The target is a heme NO-binding domain-containing protein from Persicobacter.

Target sequence: MKGIIFTEFLELVEDKFGFSVVDEIIEQSELPSEGIYTAVGTYNYKEMVSLVMNLQKQTDIPAITLMEVFGEHLFSRLAKLYPVFLNGVEDPIKFLMSLEDYIHVEVKKLYPEAELPSFDTELQKPDQLKMTYHSVRCLYPVAEGLIKGCFKHFESEVQITKNMITESGNKVEFIINKL

Starting minibinder: MIKVKILESQLQELLSAEAVRELAKKLPPGEEFKLVKSKDGGKYLSFVFPDANDITFEEALERFKEHLEKYPNYEELVKIFERVLKRAFYRASR

Co-folded model of the target and the binder:
Amino acid sequence: MKGIIFTEFLELVEDKFGFSVVDEIIEQSELPSEGIYTAVGTYNYKEMVSLVMNLQKQTDIPAITLMEVFGEHLFSRLAKLYPVFLNGVEDPIKFLMSLEDYIHVEVKKLYPEAELPSFDTELQKPDQLKMTYHSVRCLYPVAEGLIKGCFKHFESEVQITKNMITESGNKVEFIINKL
Amino acid sequence: MIKVKILESQLQELLSAEAVRELAKKLPPGEEFKLVKSKDGGKYLSFVFPDANDITFEEALERFKEHLEKYPNYEELVKIFERVLKRAFYRASR
């Protein structure tokens, strides 16, 4: 997981909860990085899991909700950092269908060590996309948040239904309705 | 006394080993700046500042900015040092 993901998370935590909460979650997580991340560095995703679980303890907000909120915020940040991937795209469904074959391919060229989730997309109807999440990381709440953030970016309303294909959450099916 | 630590390997994602050593040699008077070997076998840069009554977070950050401005990754370096210093000064003051 790239260090920019961690710095964006910690900045959001500081903005929402204050620096005392940032300090506490770093202290309680016993991180190999010691909570210091370079944007271009690569870090174990388990550090993110530890930070989120300790944020849940500090705030009493469920980890699933924290990850969804983070994912929604993260999309807007990534859109600012990599606007080229949004160039000429006006529809969130079209963007999501390009994710695996275009966005992930370009990311892998720049960062060969990147550990990216796999997505299968199938257009069910003109305004209904089936998107299947695959990852050993089981961070599907972040993916759901990213989908919501994507629709927010394109000023479109969305309804998402999820089907847990596996109990562990390493395979999750999203039914995405553009409203 | 305010101790600040950054892993050498994390700095070397942005700077050459030579640049890290050069940065370590340019300490302002009254500050300690050295490479320290950890128990895990890794190395980190350690900075030691006087008590918070003698230097503020903002003053410490400005001193580092003066040493960082010549490097091409200046903005990323400033973000790292700012975050590290902010946490160190926060913990010293609580």

All structures and changes in binding described here were predicted computationally, not measured at the bench.

The first design combined E13N and K86L. In helix 1, E13 had hydrogen-bonded to the target's T38 and Y43; in helix 4, K86 had formed a salt bridge with target E14 and rested against F19. The design was predicted to bind worse, and the starting sequence remained the template. No reliable pose emerged. Shortening one polar side chain and removing the other's charge may have loosened both attachments, but their effects could not be separated.

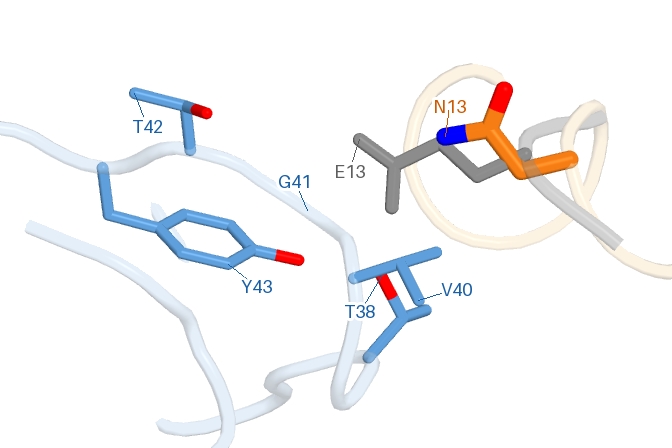
E13N near target T38, G41 and Y43, with the old side chain gray, the new one orange and target residues blue. These views use one predicted model apiece and draw its polar contacts as dashes; the description keeps to bonds found in a majority of the models.

L27P changed a binder loop residue with no consistent target contact, while R83F replaced a helix 4 arginine paired with target E11. The modelled interface improved, and this design became the template. P27 stayed clear of the target, but F83 settled against its F19, V22 and I26. Covering that hydrophobic patch was plausibly worth more than an exposed salt bridge, although both mutations arrived together.

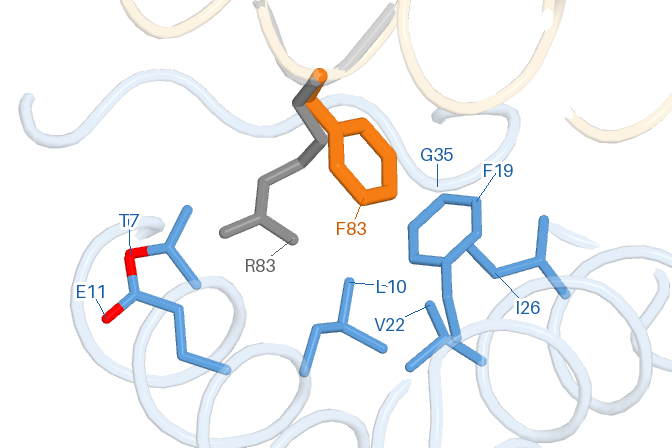
R83F among target E11, F19, V22 and I26.

Next, P27L restored the loop leucine and I80V trimmed a helix 4 residue that only grazed target I36, Y37 and T38. Predicted binding was essentially unchanged, so the template stayed. V80 lay against T38, and L27 again made no steady contact. The proline appeared dispensable, which pointed to F83 as the likelier source of the earlier gain.

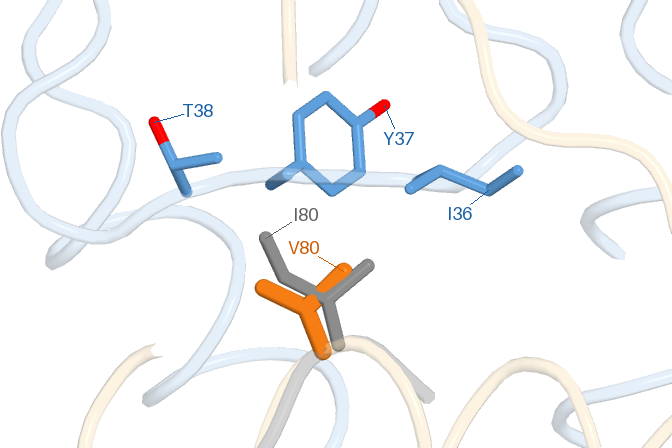
I80V beside target I36, Y37 and T38.

I80P altered the same light contact, together with Y90H, where the helix 4 tyrosine had lain across target F19, S20 and D23. The calculation showed no clear preference, and neither mutation was kept. P80 brushed I36 and T38, and H90 retained the tyrosine's partners, suggesting that a smaller ring could cover this surface.

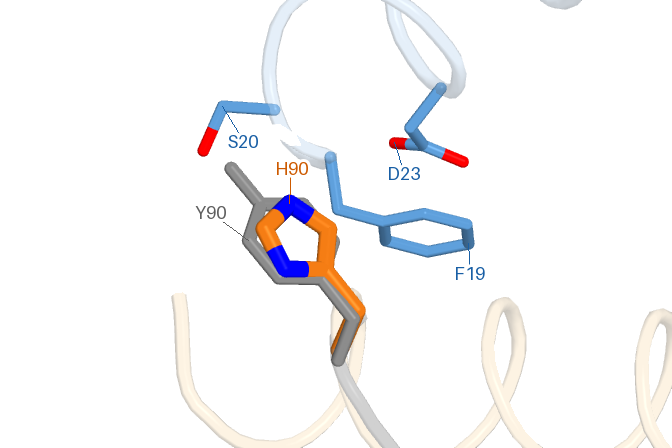
Y90H with target F19, S20 and D23.

The following design paired L7Y with E76Q. L7, in strand 1, had skimmed target P32 and S33, and E76, in helix 4, had hydrogen-bonded to the backbone of target A39. The modelled interface was about as good as before, leaving the template in place. Y7 gained a hydrogen bond to target E34, while Q76 kept only faint contact with T38 and A39. These changes may have cancelled, or both may have mattered little.

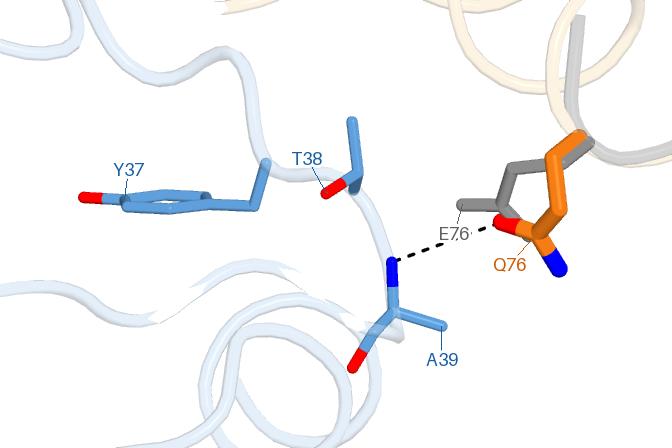
E76Q next to target Y37, T38 and A39.

I80T and Y90N put small polar residues in place of the isoleucine near target T38 and the tyrosine over F19, S20 and D23. This was a poorer predicted binder and was set aside. T80 contacted the target only lightly; N90 still met F19 and hydrogen-bonded to S20 and D23. Since histidine had been tolerated, losing the ring's broad surface was a possible cause, though threonine's poor helix-forming tendency may also have counted.

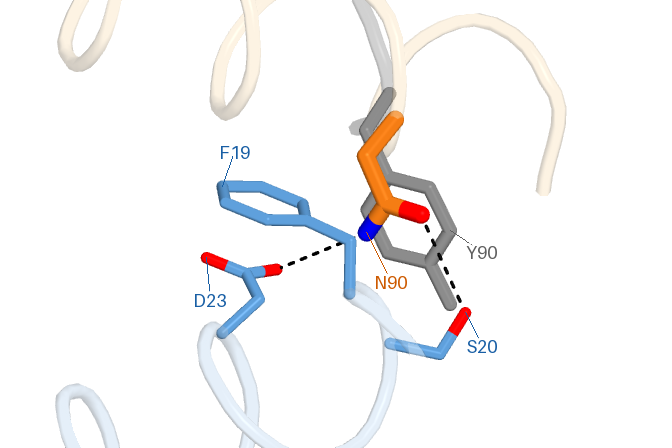
Y90N facing target F19, S20 and D23.

In the binder's strands, K34E reversed a charge with no regular target partner, and Y44F removed the hydroxyl from a tyrosine hydrogen-bonded to target E34. Predicted binding held level, and the template was retained. The new glutamate remained out of contact, while F44 leaned on target E34. The hydrogen bond therefore seemed inessential with the ring still present.

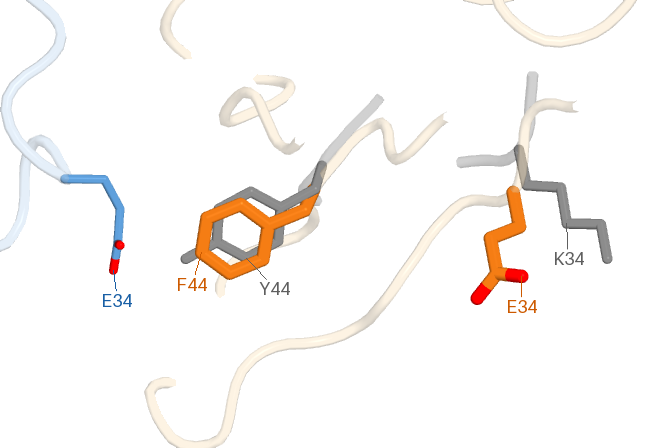
Binder mutations Y44F and K34E, shown with target E34.

L7I and E76L revisited the leucine near target P32 and S33 and the glutamate bonded to the A39 backbone. The calculation neither favored nor disfavored the pair, which was not adopted. I7 fitted against target S33 and E34, and L76 just reached V40. Both positions appeared fairly permissive.

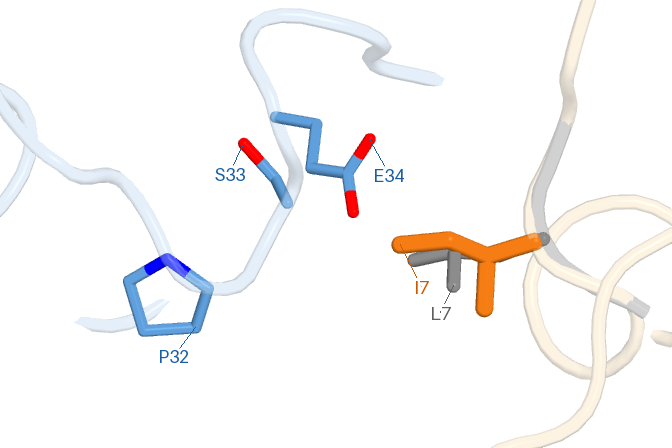
L7I alongside target P32, S33 and E34.

Q10T alone shortened a helix 1 residue that had touched target I36 and hydrogen-bonded to the backbone of S33 and I36. The mutation was predicted to strengthen binding and joined the template. T10 gave up those hydrogen bonds but stayed against I36, while binder E76 gained contact with T38 and binder I80 with I36. A compact side chain probably let the target's loop sit closer to helix 4.

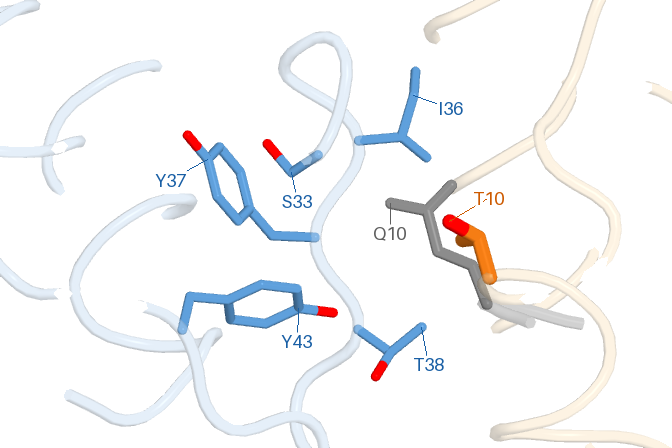
Q10T with target S33, I36, T38 and Y43.

T10I then made that threonine, which rested on target I36, fully nonpolar. It left predicted binding about the same, so threonine stayed. I10 kept the I36 contact, suggesting that the shared β-branched shape mattered more than the hydroxyl.

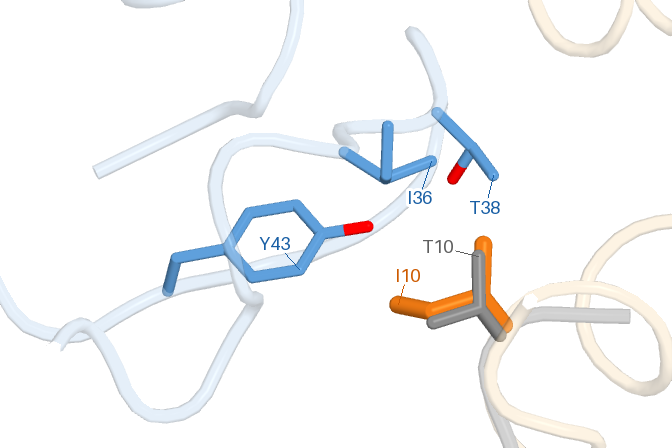
T10I near target I36, T38 and Y43.

L14F enlarged a helix 1 residue lying against target T38. It came with R87E, in helix 4, where the arginine had contacted target F19 and I26 and formed salt bridges with D23 and E27. The modelled interface deteriorated sharply, and the design was dropped. Its pose was too uncertain to assign contacts. A glutamate facing those acidic residues would probably be repelled, although crowding by binder F14 could also have contributed.

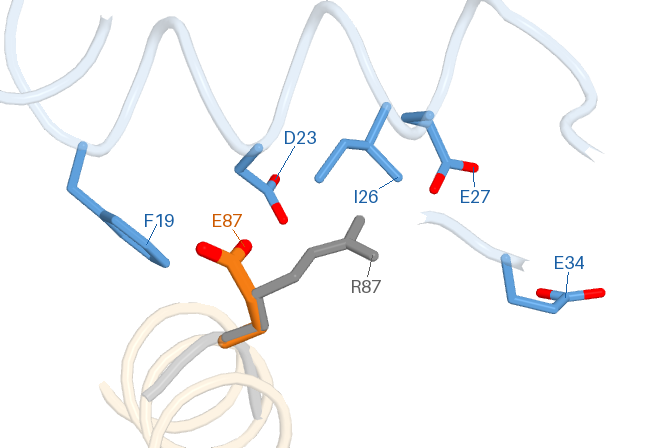
R87E overlaid on the template's pose, with target F19, D23, I26 and E27.

G42Y added an aromatic side chain in strand 3, where glycine had made no lasting contact with the target. The calculation favored it, and it was carried forward. Y42 lay against target P32, a common pairing of aromatic and proline rings. Binder K5 also gained contact with target E34, I6 with I36 and T10 with Y43, while binder Y44 left E34. The benefit probably came from both the new surface and this reseating of the loop.

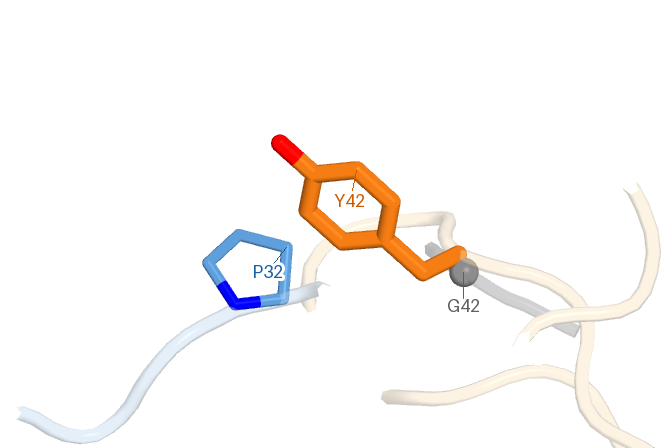
G42Y beside target P32, with the earlier binder overlaid on the variant's pose.

Y44W and E76D changed residues that were hydrogen-bonded to the target backbone, at P32 and A39 respectively. Together they were predicted to weaken binding, and the template stood. W44 lay against target E34, D76 had no stable partner, and the recently gained contacts of binder K5, I6 and T10 disappeared. Because glutamine and leucine had been tolerated at position 76, the bulky tryptophan may have displaced the loop, but aspartate's shorter reach and poorer fit to a helix could not be excluded.

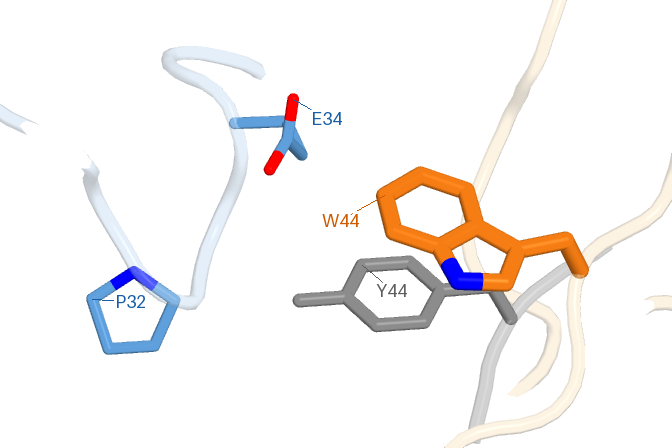
Y44W with target P32 and E34.

K86R and R87L altered neighbors in helix 4. K86 had paired with target E14 and touched F19; R87 had contacted F19 and I26, formed a salt bridge with D23, and hydrogen-bonded to the backbone of D23 and E34. The result was a better predicted binder and became the template. R86 preserved the lysine's contacts, while L87 exchanged the polar bonds for nonpolar contact with F19 and I36. Leucine may have extended the hydrophobic surface around binder F83, though neither mutation was tested alone. Position 87 evidently did not require a positive charge.

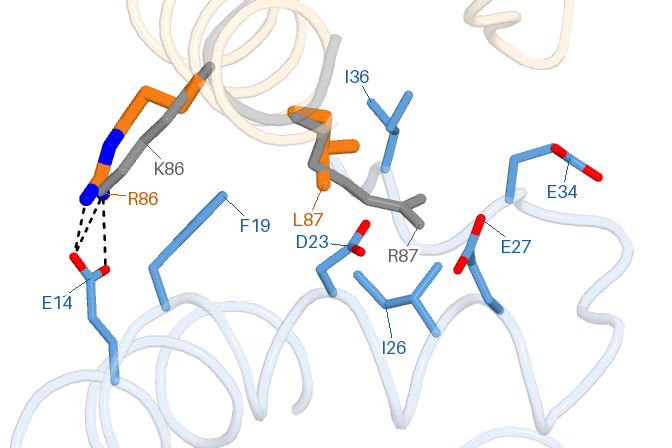
R87L and K86R with target E14, F19, D23, I26 and I36.

I6V trimmed a strand 1 residue touching target I36, and E76P replaced the glutamate now hydrogen-bonded to target T38 and the A39 backbone. There was no appreciable change in predicted binding, and neither was kept. V6 maintained the I36 contact, whereas P76 merely skirted T38, again suggesting that the glutamate's bonds contributed little.

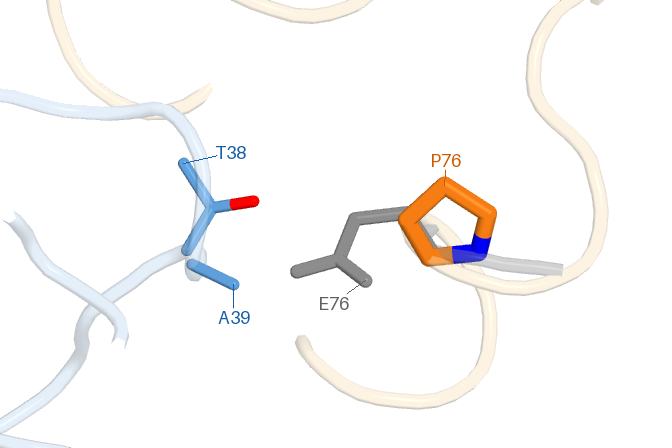
E76P beside target T38 and A39.

K5R swapped a strand 1 lysine lying against target E34 for arginine. The modelled interface rated much the same, so lysine remained. R5 kept the contact and added a salt bridge to E34, whose benefit was perhaps offset by the cost of shedding water.

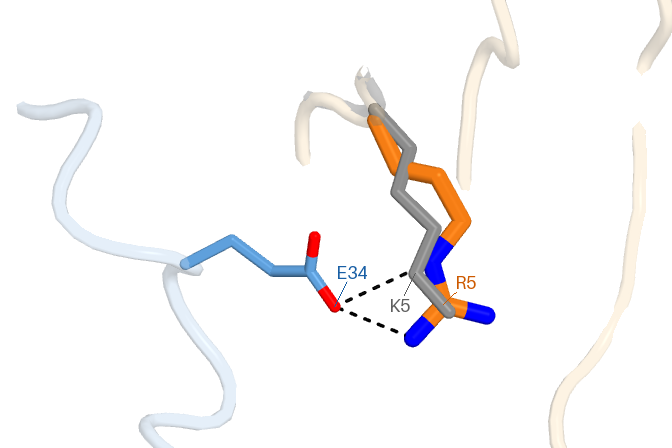
K5R next to target E34.

The best design overall carried Q10T, L27P, G42Y, R83F, K86R and R87L. It had a confidently modelled interface and was predicted to bind far better than the starting minibinder.

Final sequence: MIKVKILESTLQELLSAEAVRELAKKPPPGEEFKLVKSKDGYKYLSFVFPDANDITFEEALERFKEHLEKYPNYEELVKIFEFVLRLAFYRASR

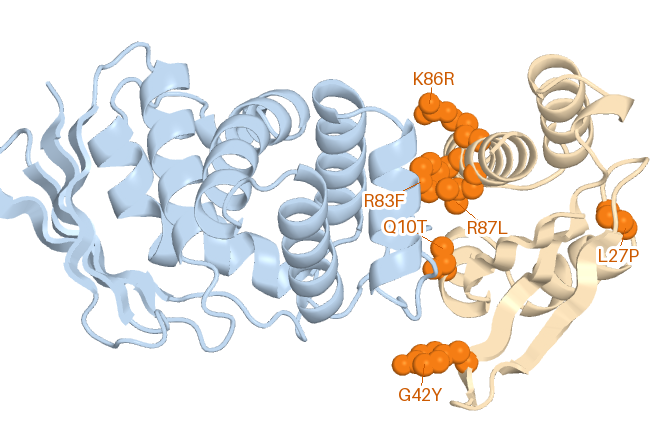
The final complex, with the target pale blue, the binder pale orange and side chains that differ from the start as orange spheres.

The predictions favored a binder that covered the target's F19, V22, I26 and I36 with nonpolar side chains from helix 4: phenylalanine at 83, valine at 84 and leucine at 87, with a ring at 90 over F19, S20 and D23. Basic residues bordered this patch, binder R86 meeting target E14, and R91 and R94 meeting D23 and E27. Along the target's loop, the calculation favored a β-branched residue at binder position 10 near I36 and T38, and tyrosine at 42 against P32. Binder positions 5, 6, 7, 76 and 80 tolerated several of the changes tried, and extra polar bonds there brought no clear predicted gain.

The combination most strongly disfavored was an acid at 87, facing the target's acidic helix, with a larger residue at 14. E13N with K86L, I80T with Y90N, and Y44W with E76D were also predicted to bind worse and are best avoided, though none could be blamed on a single mutation.